# Design review of a minibinder against a Halomonas molybdate transport regulator

The target was the molybdate transport system regulatory protein from Halomonas, possibly a single domain of it.

Target sequence: MTRTRHDRPTFQLRLVADRDVVLGPGKADLLAAIAREGSISAASRSLNMSYKKAWQLIETMNRHLPGEVIATSTGGSRRGGAHLTPLGEELLARYRTLQRRLDPEACDDARALLELITASGDD

Starting binder sequence: GYENYTEEEKAEVDEALDSFMANLFEKIKGYSKEEKRLLRQYLFGFSEEAKKLYNGKEIKDLIEEFIKTEGYSDKAKESFKANFKPILEQ

Predicted structure:
């Protein structure tokens, strides 16, 4: 008998302030995509996210931080671009480090908790 | 619609959006962090409070002049404008 199509149990790391999710998996993915693509528009497209949504996520991060996470630039005659600021780079790097520490291969407590949830399985 | 654009057409839209925002931020680089934040909220229509702080006609004119003078294709212009619909329909 096949198992259900539910995703297996997992952890999501969220940094919350003033009832906002300041940083979570989606915002971290956006920062990484901007760093990779050099373009907020291209990054949003790679994540199947509207351009407006990408700016909303950036704005939420900026609101809770002492500076901006993204810098824009006027490249050549027609190229605009974007990259992470030093603050944005630090935010992403530290968030990814914490995510790795919650990996069940690296954290006994994380593994034990996930095993409690999956112990019964489907009939 | 936009979902049916070729990759080259989508890249043209990317360039238009990124270039507009970069040019706008250069024009306002002397603004405070809070003022820049409120302008972004106003541009995309996700704050009613921001609408009270900015001259909508002036911002609408900047958007329209940018896309009119940059020589983008009709498809790119259409998609670009759709991203600023709340402002352009005021």

All structures here were modeled, and every effect on binding is a prediction rather than a measurement.

1. F46→P, in a binder loop, improved predicted affinity over the starting design. F46 had rested against target K52 and Q56, whereas proline only grazed Q56. Nearby, binder F44 gained a backbone hydrogen bond to Q56, while binder E15 lost contact with target R78. The smaller, more rigid residue may have helped the neighboring backbone settle against the target. This candidate became the template, the best design so far and the base for further substitutions.

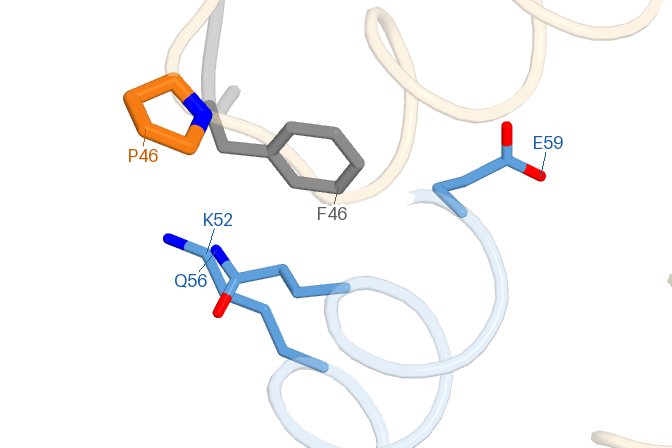
F46→P beside target K52, Q56 and E59, with the old side chain in gray, the new one in orange and target residues in blue. Only one of the repeated predictions is pictured each time, with dashes for its possible hydrogen bonds; some don't hold up in repeat predictions, and the text doesn't count them.

2. Once S19→G was introduced in binder helix 1, the modeled interaction stayed about as strong. Serine had hydrogen-bonded to the backbone of target G80, and glycine made only glancing contact with target R78 and G80. That bond appeared dispensable in this template, which was left unchanged.

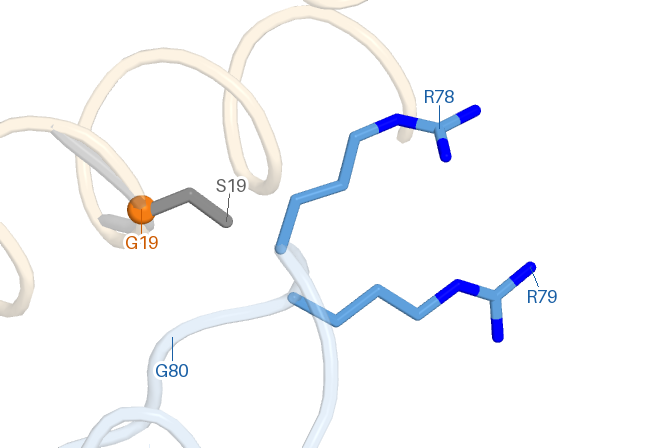
S19→G beside target R78, R79 and G80.

3. In the S19→F candidate, predicted binding was about as strong as in the template. Phenylalanine lay against target G80 in place of serine's hydrogen bond, and binder D18 lost its bond to the backbone of target I40. There seemed to be room for a ring, but no net benefit from one, and serine stayed.

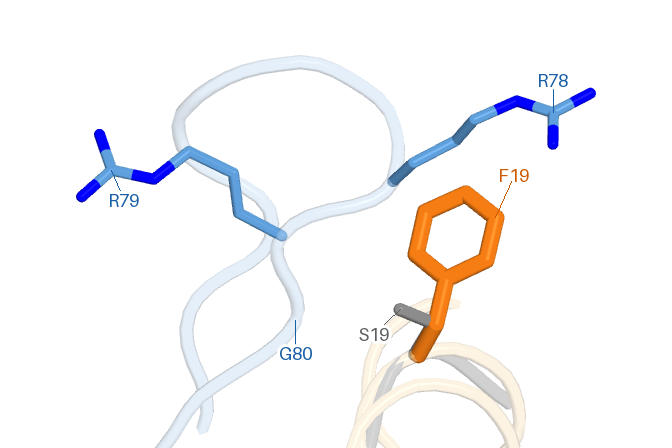
S19→F with target R78, R79 and G80.

4. The computed effect of L17→D, in helix 1, was to weaken binding. Aspartate kept leucine's contacts with target S41 and Y51, adding a hydrogen bond to S41 and a salt bridge to target R45. However, the binder shifted: its E7 and K10 lost hold of R45, and its S19 lost the bond to target G80. The new polar contacts apparently did not repay those losses, and leucine was kept.

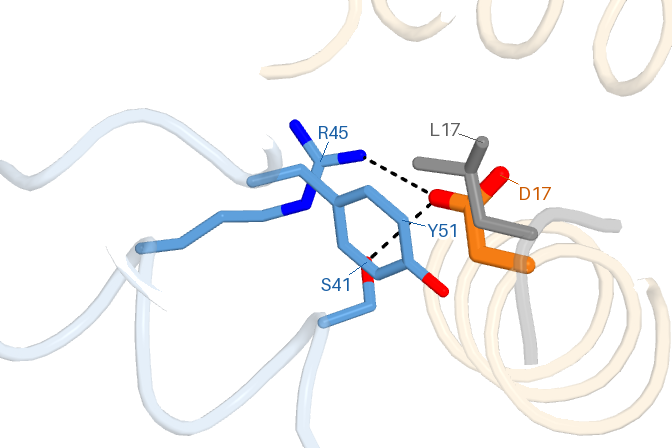
L17→D with target S41, R45 and Y51.

5. L17→M was predicted to make a looser binder than the template. Methionine still touched target Y51, but lacked leucine's backbone hydrogen bond to it and the contact with target S41. Taken with the aspartate result, this suggested that the site suited leucine's combination of branched shape and nonpolar surface. The substitution was dropped.

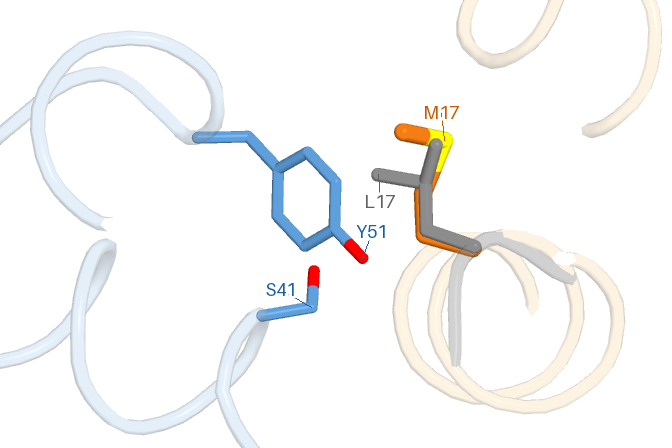
L17→M with target S41 and Y51.

6. Following A22→T, in helix 1, the target was expected to be bound far worse than by the template. Alanine had sat against S73 and T74 on a target strand. Threonine touched only T74, and binder D18 lost its bond to the target I40 backbone. A larger, β-branched side chain probably crowded this close approach, and is also less suited to a helix. Alanine remained.

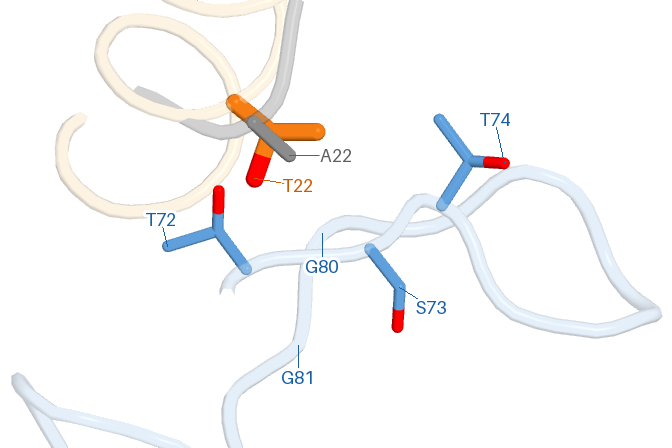
A22→T near target T72, S73, T74, G80 and G81.

7. Predicted affinity for N23→Q, in helix 1, was essentially unaltered. Asparagine had skimmed target T74, and the longer glutamine brushed target R78 as well, engaging neither firmly. Elsewhere, binder R37 and Q41 replaced binder R40 in packing against target E59. Exchanging one lightly engaged amide for another seemed to matter little, and the template stood.

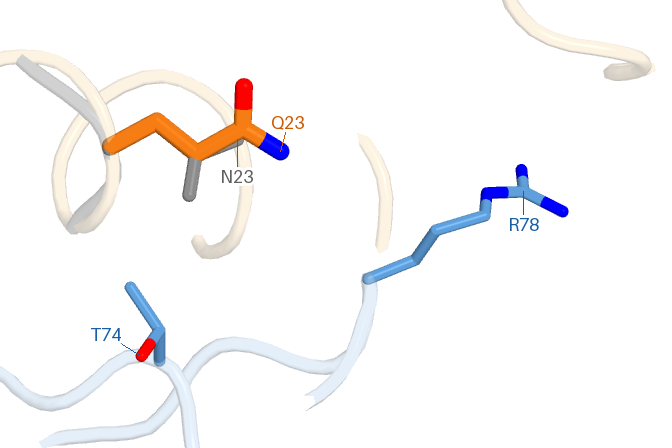
N23→Q with target T74 and R78.

8. Once K10→R was introduced in helix 1, the modeled interaction weakened. Lysine had lain along target R45. Arginine kept that contact but brought its positive charge close to that of R45. Repulsion was a plausible cost, which a new hydrogen bond from binder K33 to the target N62 backbone apparently did not offset. Lysine was retained.

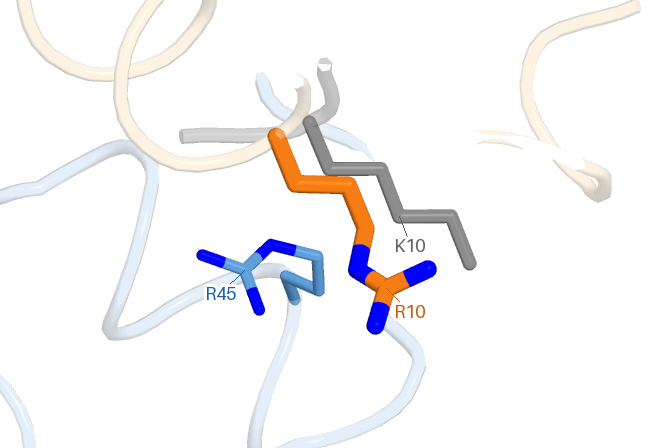
K10→R beside target R45.

9. In the E15→D candidate, altered in helix 1, predicted binding was stronger than in the template. Glutamate had contacted target R79 and formed a salt bridge with it. Aspartate instead paired with target R78 and hydrogen-bonded to the R79 backbone. The same charge on a shorter side chain seemed to fit this arginine-bearing loop better. The candidate became the template, carrying both F46→P and E15→D.

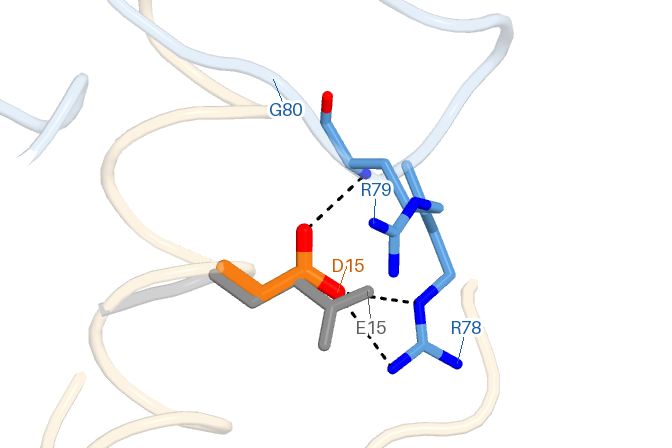
E15→D with target R78, R79 and G80.

10. The computed effect of D14→Q, in helix 1, was to weaken binding greatly. Aspartate had made a hydrogen bond to target S41 and a salt bridge to target R45. Neutral glutamine made neither, although it stayed against target S41 and A42. Binder Y2 also lost contact with R45, and binder L17 with S41. The carboxylate appeared to anchor this patch, and it was kept.

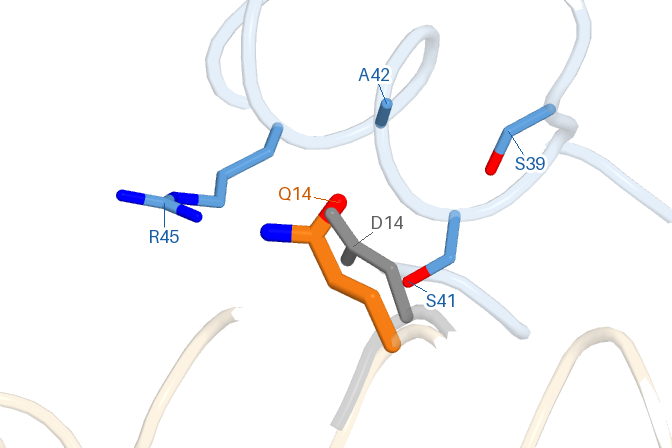
D14→Q among target S39, S41, A42 and R45.

11. S19→R was predicted to make a looser binder and was not adopted. In the template containing D15, serine touched target R78 and hydrogen-bonded to the backbones of target R79 and G80. Arginine traded these for a bond to the target S77 backbone, and binder D18 lost its bond to target I40. Serine was more engaged than when glycine and phenylalanine were tried, so there may have been more to lose.

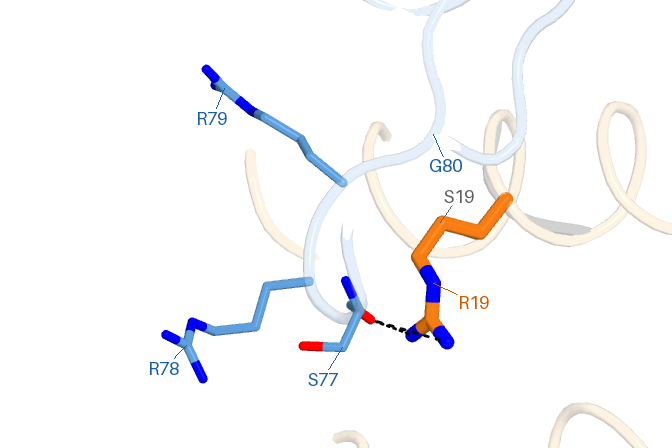
S19→R with target S77, R78, R79 and G80.

12. Following K33→F, in helix 2, the target was expected to be bound about as well as by the template. Lysine's hydrogen bond to the target L65 backbone gave way to contacts between phenylalanine and target N62, G67 and E68. The added surface contact may have balanced the lost polar bond. The template kept lysine.

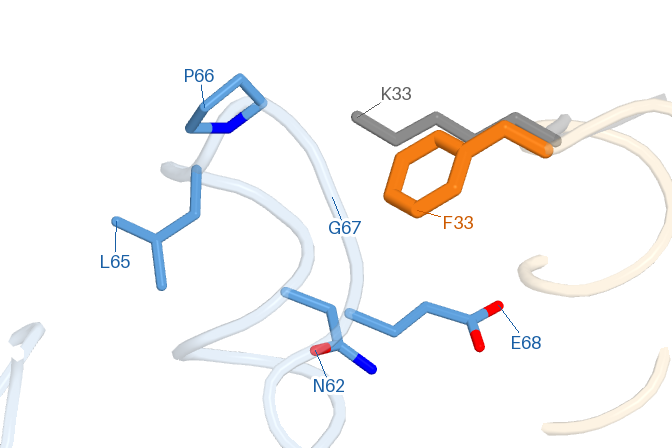
K33→F near target N62, L65, G67 and E68.

13. Predicted affinity for R40→G, in helix 2, was compromised. Arginine had leaned on target W55 and formed salt bridges with target E59 and E68, while glycine scarcely reached E59. Binder F25 also lost contact with target T72, and binder R37 came near the like charge of target R63. Removing the partner of an acidic patch was the likely cost, perhaps compounded by glycine's flexibility in a helix. Arginine stayed.

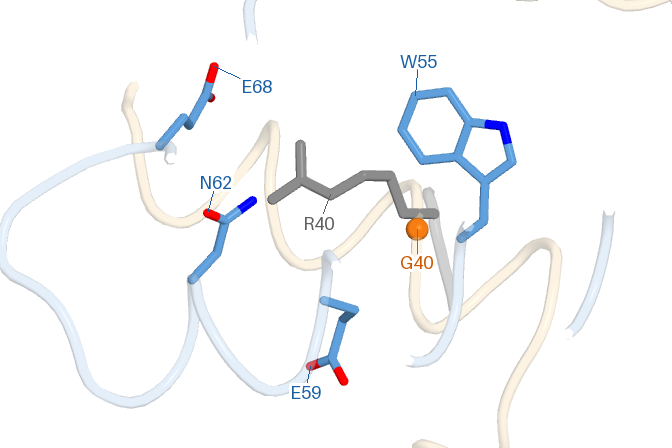
R40→G with target W55, E59, N62 and E68.

14. Once D14→I was introduced, the modeled interaction weakened sharply. Isoleucine still met target S41 and A42, but could supply neither the hydrogen bond to S41 nor the salt bridge to target R45. Binder E7 and K10 lost their contacts with R45 too. Since polar and nonpolar replacements both fared far worse, filling the space was probably insufficient without the carboxylate. The template was unchanged.

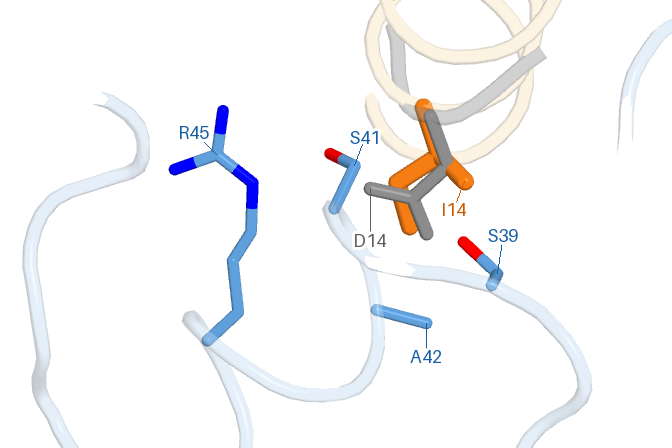
D14→I among target S39, S41, A42 and R45.

15. In the F44→L candidate, altered in helix 2, predicted binding was weaker than in the template. Leucine touched target Y51, K52 and W55 as phenylalanine had, but the backbone hydrogen bond moved from target Q56 to K52. Binder L17 lost its bond to Y51, and binder D18 and F25 lost contact with target G80 and T72, respectively. The larger ring likely fitted this aromatic surface better, and it was retained.

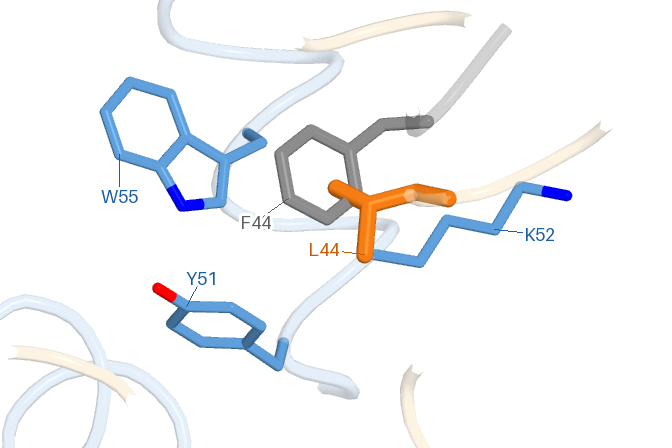
F44→L against target Y51, K52 and W55.

16. The computed effect of K10→Q was to weaken binding. Glutamine preserved the contact with target R45, and binder Y2 gained a hydrogen bond to that arginine, but binder E7 lost its salt bridge to it. With glutamine and arginine both worse, charge alone could not explain the preference. Lysine, which stayed, may have best suited the arrangement of side chains around R45.

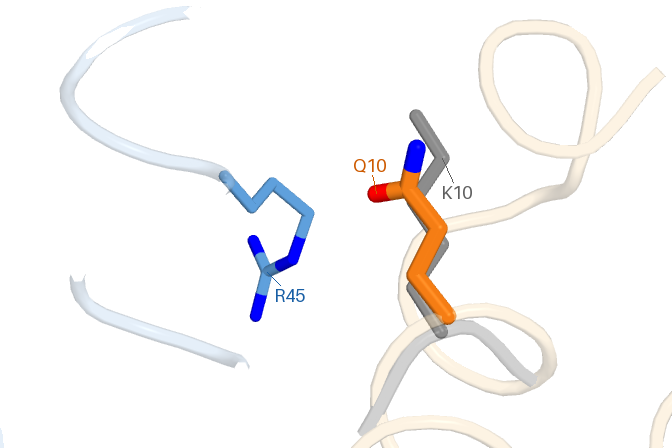
K10→Q beside target R45.

17. D18→S, in helix 1, was predicted to make a far looser binder. Aspartate had nestled against target S39 and G80, hydrogen-bonding to S39 and the backbones of target I40 and S41. Serine touched target Y51 instead, and the binder shifted, separating its D14 from S41. Carboxylates suit the exposed backbone amides at the start of a helix, so D18 probably helped fix the binder's position there. The substitution was dropped.

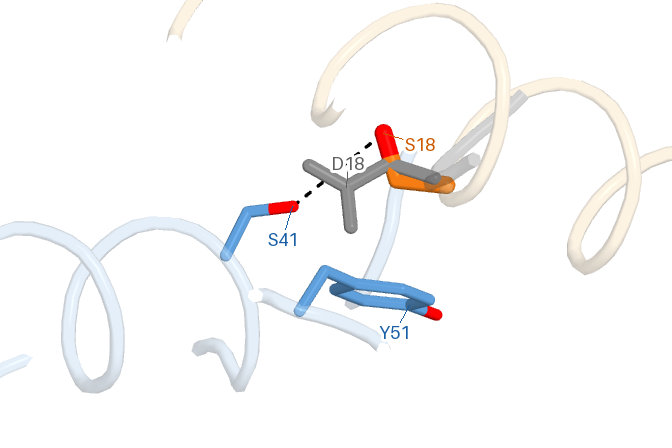
D18→S with target S41 and Y51, the old binder overlaid on the new pose.

18. Following S19→A, the target was expected to be bound worse than by the template. Alanine touched target R79 but had no hydroxyl to bond to the target's R79 and G80 backbone. Binder D18 lost its bond to target I40, and binder F25 its contact with target T72. Serine was kept. Its value may have depended on binder D15, although no replacement at position 19 was tried on both templates.

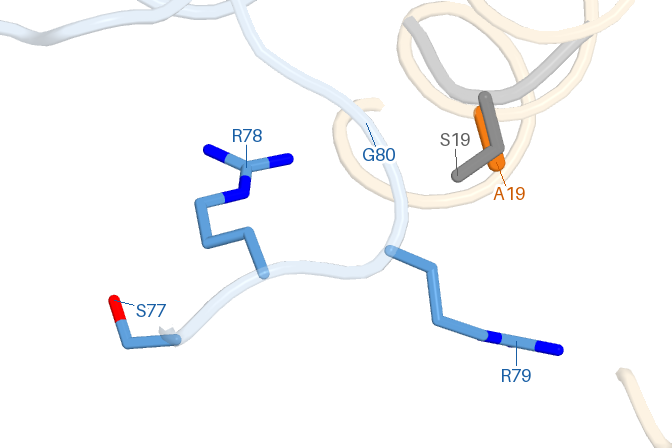
S19→A with target S77, R78, R79 and G80.

19. Predicted affinity for D18→H was severely compromised. The binder could not be placed reliably on the target, so there were no new contacts to interpret. As with serine, losing the carboxylate that had bonded to target S39, I40 and S41 was a plausible cause. The template kept aspartate.

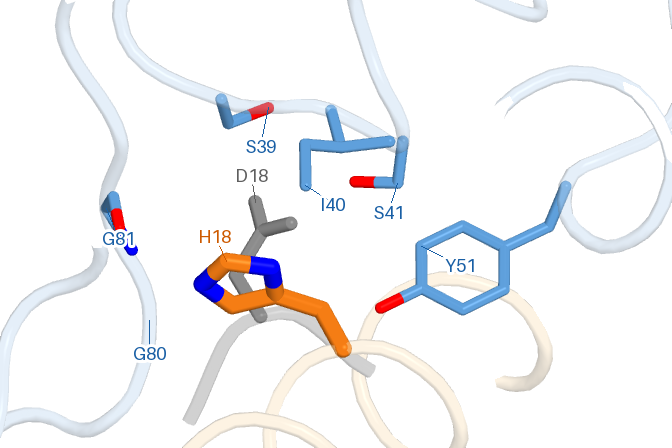
D18→H with target S39, I40, S41, Y51, G80 and G81.

The best design overall was candidate 9, carrying F46→P and E15→D. Its predicted binding was far better than that of the starting design, and its interface was modeled with confidence.

Final binder sequence: GYENYTEEEKAEVDDALDSFMANLFEKIKGYSKEEKRLLRQYLFGPSEEAKKLYNGKEIKDLIEEFIKTEGYSDKAKESFKANFKPILEQ

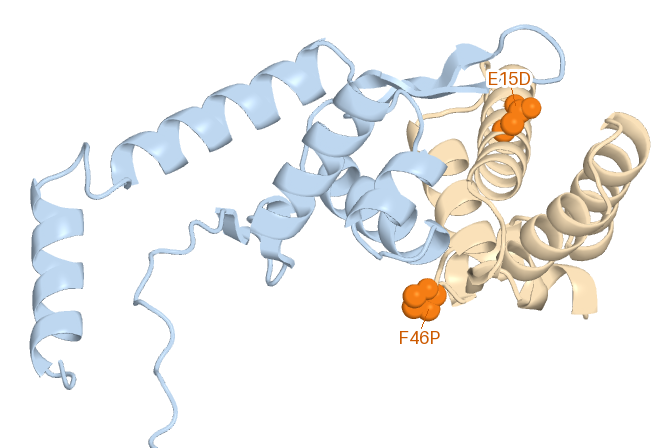
The whole final complex, with the target in pale blue, the binder in pale orange and the side chains from F46→P and E15→D as orange spheres.

Above all, the predictions favored short acidic side chains on binder helix 1. D14 engaged target S41 and R45, D18 engaged target S39, I40 and S41, and every replacement tried for either carried a large predicted penalty. The target loop from R78 to G80 favored aspartate over glutamate at binder position 15, accompanied by serine at 19. Binder E70 and Y72 also hydrogen-bonded to target R78 in the final model, but were never varied.

Around these polar contacts, the predictions favored leucine at binder position 17 against target S41 and Y51, a small alanine at 22 against the target strand, and phenylalanine at 44 against target Y51, K52 and W55. They also favored lysine at binder position 10 beside target R45, arginine at 40 opposite target E59 and E68, and proline at 46. Binder positions 23 and 33 each tolerated the one alternative tried. The changes to avoid, by these predictions, were removing the binder's carboxylates at 14 or 18, adding branched bulk at 22, putting an acid or methionine at 17, swapping lysine 10 for arginine or glutamine, and trimming the side chains at 40 or 44.